Fitting a nanobody to a ribonuclease P protein

How does a binder grip a surface made largely of loops and short stretches of helix? This site mixes greasy leucines and prolines with small alanines and serines, exposed backbone and scattered charges. Nonpolar patches need covering, while any polar group that gets buried needs a partner to replace the water it loses.

The target is the ribonuclease P protein component from Muribaculaceae, and the binder is a 118-residue nanobody. All structures and changes in binding here come from computation, not measurement.

Target: MLGLRLYKIEKLRSEIAIGQLFDRSNPAALSVMAYPLRAVWTVNKARSSASCPQFLIAVPKKKLRHAVERVYMRRRIREAYRLNRHLIPRDLPLDIAFVYVASDLQTYATVEKSVVRILSRISQALAASAGQGESANS

Starting nanobody: QVQLVESGGGLVQAGGSLRLSCAASGSTSSLNLMGWYRQAPGKQRDFLAVIFRNGNAVYADSVKGRFTISRDNAKNTAYLQMNSLKVEDTAVYYCAAYSFSPKPKSYWGQGTQVTVSS

Numbering runs sequentially along each chain, not by an antibody scheme. At the outset, the nanobody's CDR3 loop lies against target L87, P89 and the helix spanning S123 to A127, while CDR2 reaches target K45 and S129. The framework meets target S48, S49 and D91. Each round mutates the running best, initially this starting design.

1. Before F52V and N56T go on an order sheet, are they expected to hurt binding? Yes, predicted binding suffers badly. In CDR2, F52 rests on target S129, and N56 grazes target G133 and E134. The variant cannot be placed reliably, so its contacts are unknown, though valine may be too short to replace the ring.

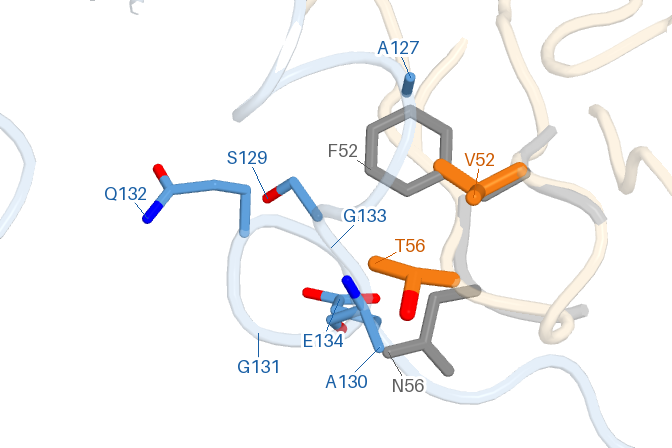
F52V and N56T overlaid on the earlier pose near target S129, G133 and E134, with old side chains gray, new ones orange and target residues blue. Only one of the repeated predictions is pictured each time, with dashes for its possible hydrogen bonds; the description keeps to bonds found in a majority of the models.

2. Is the Y59N, Y98L variant an improvement over the running best? No, it is predicted to be a long step backward. Y59 in CDR2 only brushes target K45, whereas Y98 in CDR3 lies against target P89. No dependable pose emerges. Aromatic rings stack well on proline, making Y98L a plausible culprit, but both mutations remove a ring.

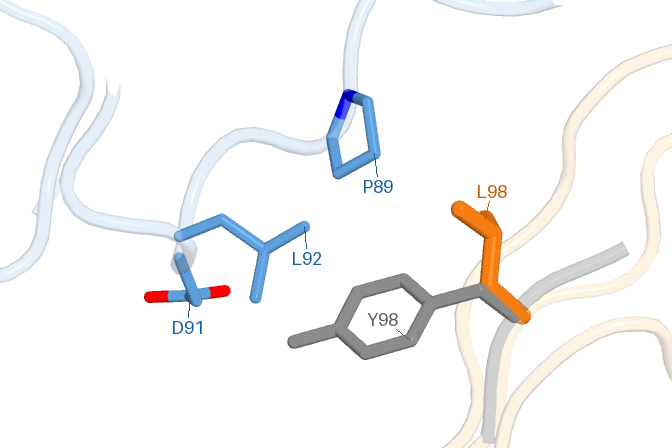
Y98L overlaid on the earlier pose, beside target P89, D91 and L92.

3. Does the G55R, P104R variant retain less affinity than the running best? Yes, it is computed to retain less. CDR2 position 55 makes no lasting contact either way. In CDR3, P104 sits on target L87, but the variant binds in a different pose, with R104 forming a backbone hydrogen bond to target E134. A long, charged side chain may suit the leucine patch poorly.

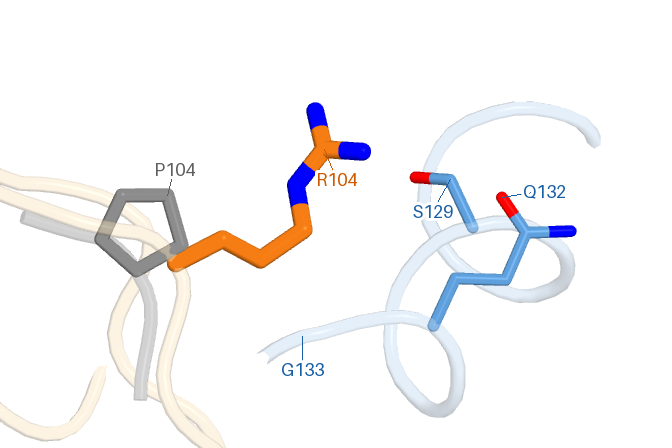
P104R, with the old binder overlaid on the new pose, near target S129, Q132 and G133.

4. How do N32S and F100L alter recognition of the target? Modelled recognition worsens. In CDR1, serine touches target A127 just as asparagine does. In CDR3, however, F100 spans target P89, S123, L126 and A127, and leucine keeps only A127. That shrunken footprint probably outweighs any relief as binder K64 moves away from the like charge of target K45.

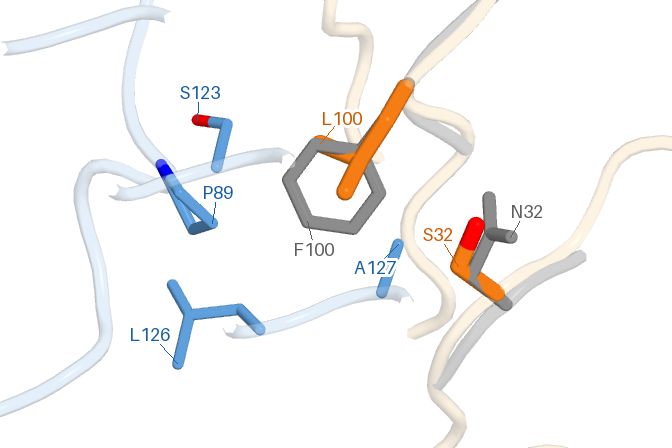
F100L and N32S with target P89, S123, L126 and A127.

5. How does the N54D, F100R variant fare against the running best? It is predicted to fare much worse, with no convincing pose. N54 in CDR2 merely skims target A130. Arginine at 100 would bring a charge into the mostly nonpolar patch that phenylalanine covers, which seems the likelier problem.

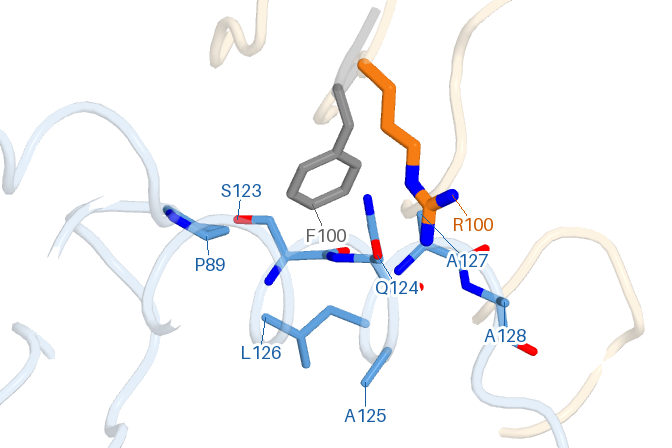
F100R overlaid on the earlier pose, near target P89 and S123 through A128.

6. Would ordering F52Y and V58I mean giving up binding? No, the pair is predicted to help, and becomes the running best. Y52 keeps target S129 and adds G131. In CDR2, V58 touches target K45, and the slightly longer isoleucine also reaches V43 and G133. Elsewhere, binder N32 gains a hydrogen bond to the target's A127 backbone, and target L92 trades contact with binder F47 for Y98. Fuller packing could explain the gain, though neither mutation can claim it alone.

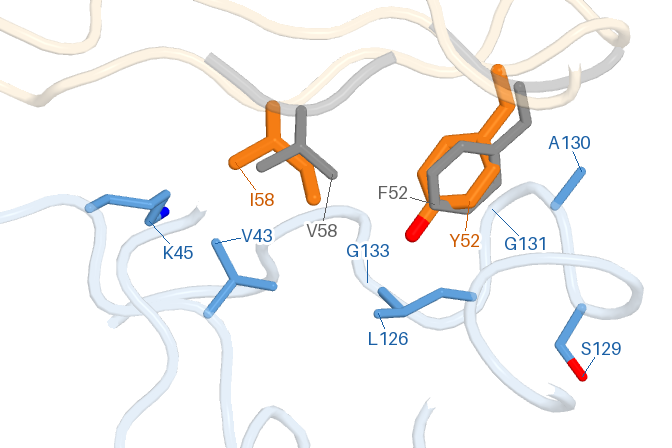
F52Y and V58I with target V43, K45, S129, G131 and G133.

7. Do N54L and Y98F improve on the new running best? No, the prediction is a major setback, without a trustworthy pose. N54 hardly meets target A130, while Y98 now covers target P89 and L92. Phenylalanine keeps the ring, so either the tyrosine hydroxyl matters or leucine is unwelcome at 54. The contacts do not settle it.

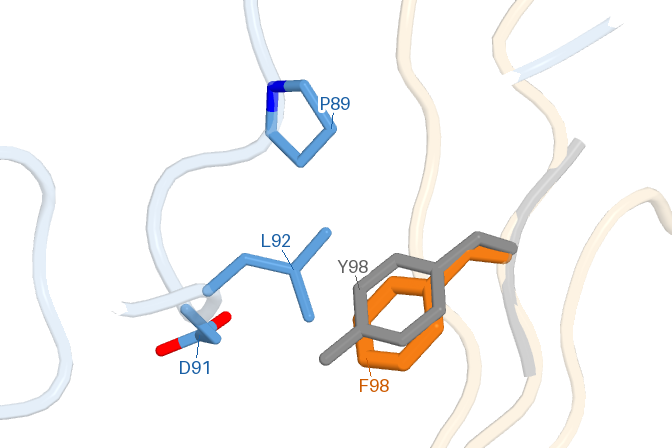
Y98F overlaid on the earlier pose, beside target P89, D91 and L92.

8. Is affinity lower with N56I and F100M? Yes, computed affinity is far lower, and the binder finds no clear placement. N56 lies against target E134, where isoleucine would offer nothing polar. Methionine is greasy but flexible, and may cover target P89 and the neighbouring helix less well than the flat F100 ring.

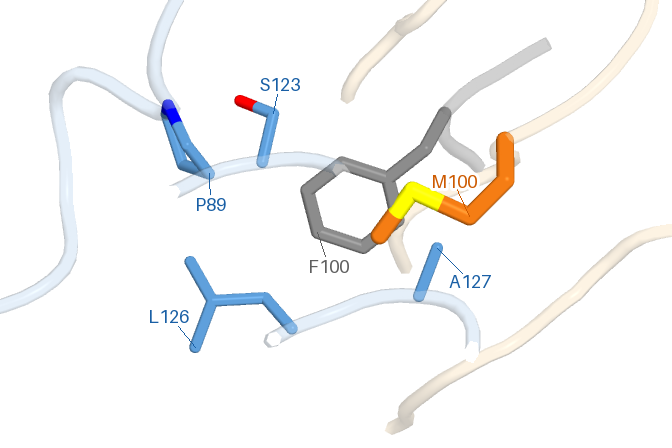
F100M overlaid on the earlier pose, among target P89, S123, L126 and A127.

9. What do F100I and S106H do to recognition? Predicted recognition deteriorates sharply. S106 in CDR3 just reaches target D91, and histidine adds bulk there, while isoleucine removes the ring that bridges target P89 and the helix. With no reliable pose, the damage cannot be apportioned.

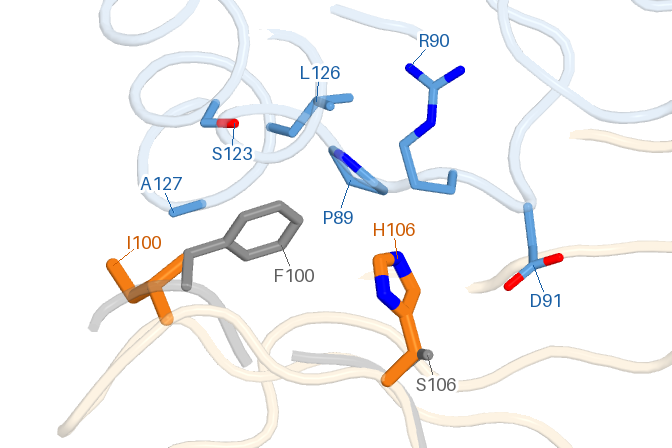
F100I and S106H overlaid on the earlier pose, near target P89, D91, L126 and A127.

10. How does F100I fare when paired with V50I? This variant is modelled to fare worse than the running best. At the start of CDR2, I50 turns a glancing touch on target L92 into real packing. But I100 holds only target S123 and A127, releasing P89 and L126, which again suggests that an aliphatic side chain cannot replace the ring. Binder N32 and Q44 also lose hydrogen bonds to the target backbone, and binder R45 loses its salt bridge to target D91.

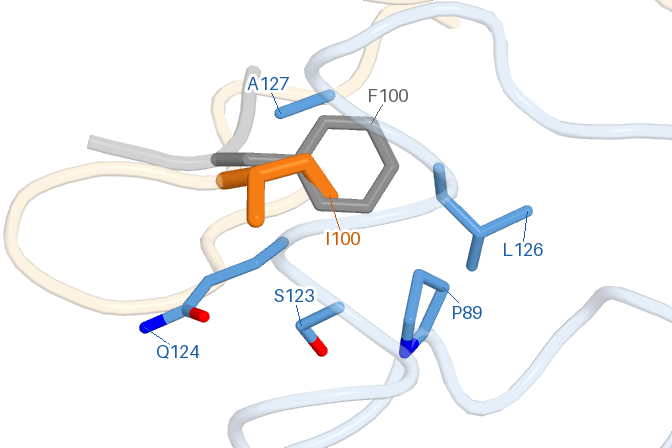
F100I with target P89, S123, Q124, L126 and A127.

11. Should anyone ordering P104N and S106R expect binding to suffer? Yes, and heavily, by the prediction. P104 packs against target L87 and I88. Asparagine gives up I88 but hydrogen-bonds to the backbone of target H86 and L87, and R106 forms a salt bridge with target D91. Meanwhile, the same bonds from binder N32, Q44 and R45 disappear as in round 10. The new polar contacts may simply come at the expense of existing ones.

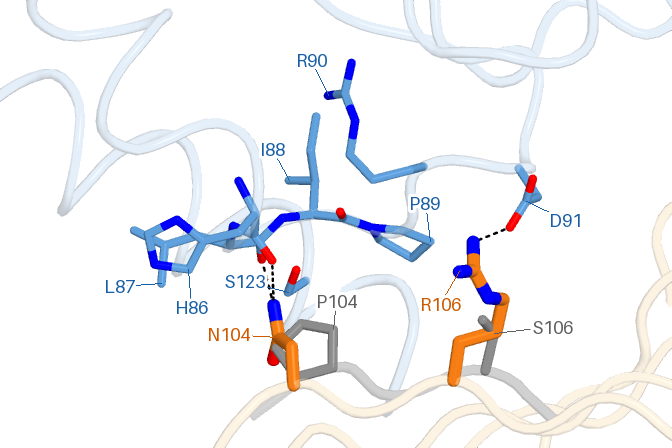
P104N and S106R with target H86, L87, I88 and D91.

12. Is the I58W, P104T variant an advance on the running best? No, it is a predicted step back. Tryptophan keeps target V43 and K45 but loses G133, despite its size. Threonine retains target L87 and I88, adds P89 and hydrogen-bonds to the L87 backbone, while binder N32 loses its bond to target A127. The bulky indole may fit poorly, or threonine may be too polar.

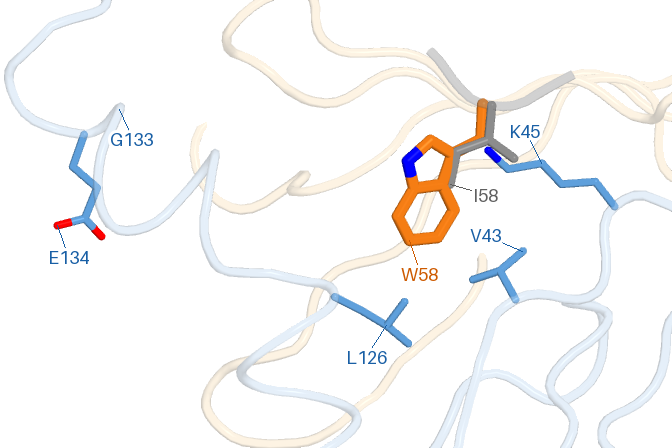
I58W with target V43, K45, L126, G133 and E134.

13. Does the N56R, A57K variant hold the target less tightly? Yes, it is expected to hold far less tightly. Both CDR2 residues sit by target E134, N56 closely and A57 marginally, so positive charges look attractive. Yet no credible pose results, and the old contacts do not explain why.

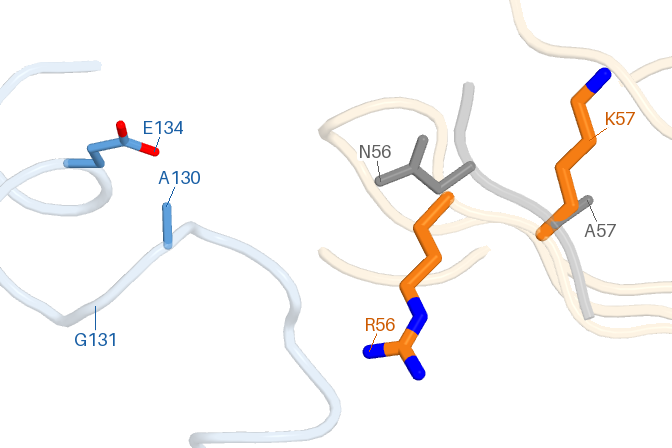
N56R and A57K overlaid on the earlier pose, near target A130, G131 and E134.

14. How does recognition respond to N54T and Y59E? It is essentially unchanged in the model, and the running best stays. T54 settles against target S129, while E59, like tyrosine, scarcely reaches target K45. Binder L33 gains contact with target L126 and binder S62 bonds to target S48, but binder I58 lets go of target G133 and binder Q44 loses its hydrogen bond. Gains and losses apparently balance.

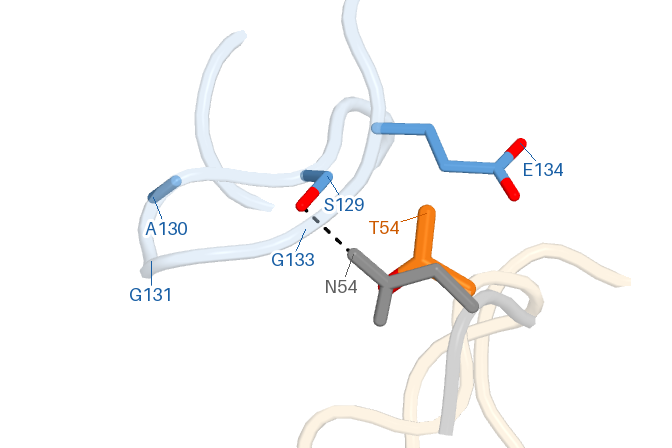
N54T with target S129, A130, G131, G133 and E134.

15. How do Y52F and P104V fare against the running best? They are predicted to fare better, and this variant takes over. The restored F52 keeps target S129 and exchanges G131 for L126. V104 shifts from proline's contacts, target L87 and I88, to I88 and P89, and binder A57 picks up target A136. Both new side chains meet nonpolar partners, a plausible reason for their joint gain.

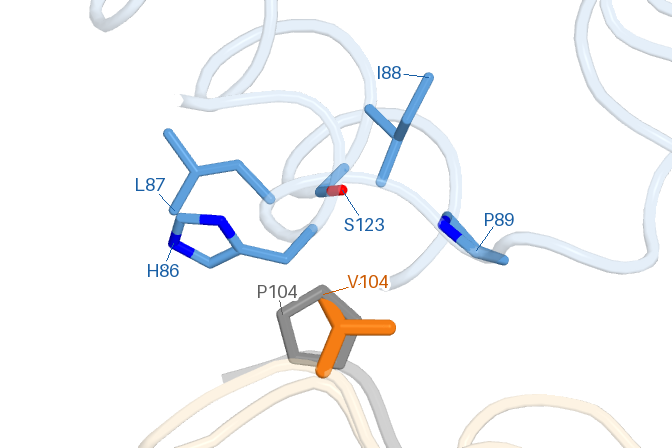
P104V with target H86, L87, I88, P89 and S123.

16. Would an order for I51L and N54D cost any binding? No, the pair is computed to be about neutral, and is not kept. In CDR2, position 51 loses a faint touch on target A136, D54 moves closer against target S129, and binder N32 loses its bond to target A127. Aspartate seems tolerable here, which points further toward F100R as the trouble in round 5.

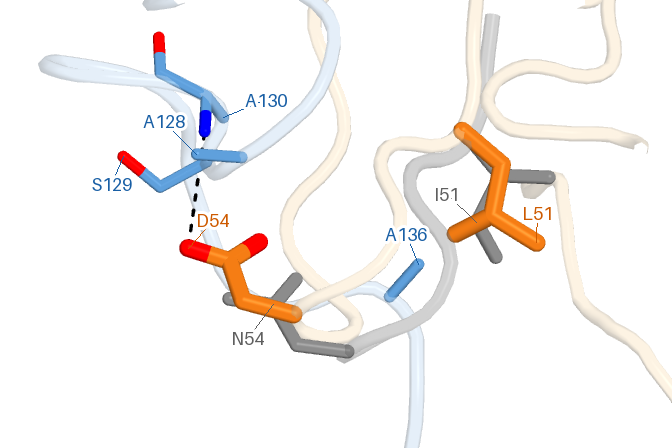
N54D and I51L with target A128, S129, A130 and A136.

17. Is the F52L, Y98K variant an upgrade? No, it falls far behind in the prediction and has no well-defined pose. F52 covers target L126 and S129, and Y98 covers target P89 and L92. Losing both rings, with a charge added at 98, probably leaves these patches poorly matched.

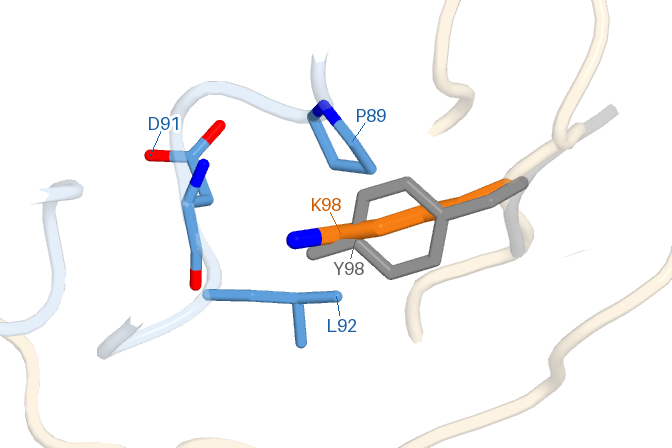
Y98K overlaid on the earlier pose, beside target P89, D91 and L92.

18. Is less affinity retained with R53H and F100D? Yes, much less is predicted, and the complex cannot be placed with any certainty. R53 in CDR2 only grazes target S129. Aspartate at 100 is short and charged, probably a poor substitute for a ring lying across target P89, L126 and A127.

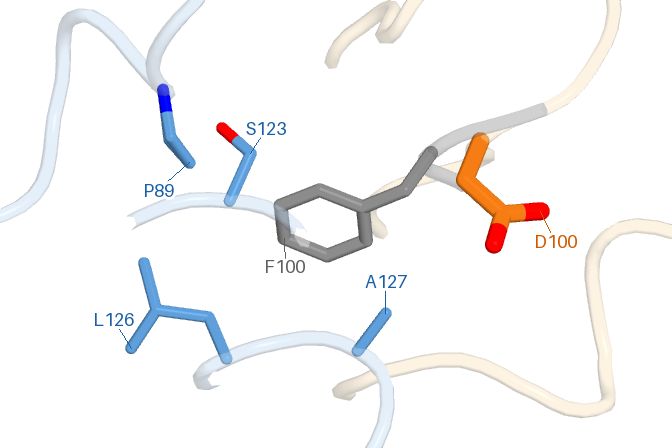
F100D overlaid on the earlier pose, among target P89, S123, L126 and A127.

The best design overall comes from round 15. It differs from the start only by V58I and P104V, yet it is predicted to bind far better, with a confidently modelled interface.

Final nanobody: QVQLVESGGGLVQAGGSLRLSCAASGSTSSLNLMGWYRQAPGKQRDFLAVIFRNGNAIYADSVKGRFTISRDNAKNTAYLQMNSLKVEDTAVYYCAAYSFSPKVKSYWGQGTQVTVSS

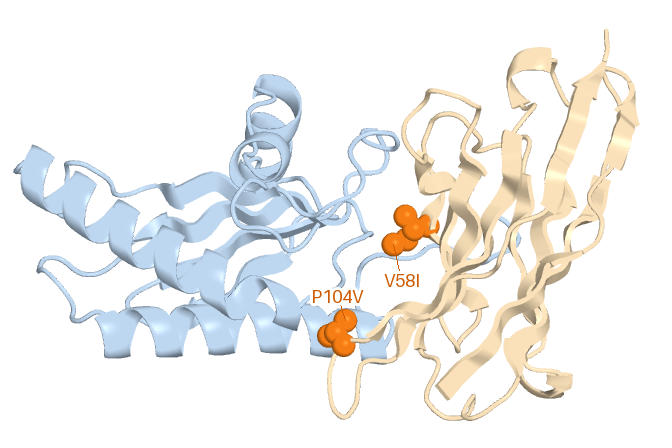
The final complex, with the target pale blue, the binder pale orange and side chains that differ from the start as orange spheres.

So what does this target want? The predictions favor aromatic rings at three binder positions: F100 across target P89 and the helix, Y98 on target P89 and L92, and phenylalanine or tyrosine at 52 beside target S129. They favor compact, branched, nonpolar side chains at two more, with I58 against target V43 and K45, and V104 against target I88 and P89.

Around these, the best model has binder N32 bonding to the target's A127 backbone, binder G55 and A57 pairing with the backbone of target A136 and E134, and a salt bridge from binder K64 to target E134. Framework Y37 and W108 meet target D91, while D46, F47 and D61 bond to target S49, S48 and K45. Binder positions 54 and 59 look more forgiving.

The predictions discourage replacing F100 or Y98, removing the ring at 52, changing N56, or putting tryptophan at 58 or polar side chains at 104. Every mutation came with a partner, so these preferences are inferred, most firmly where the pattern repeats, as it does at F100.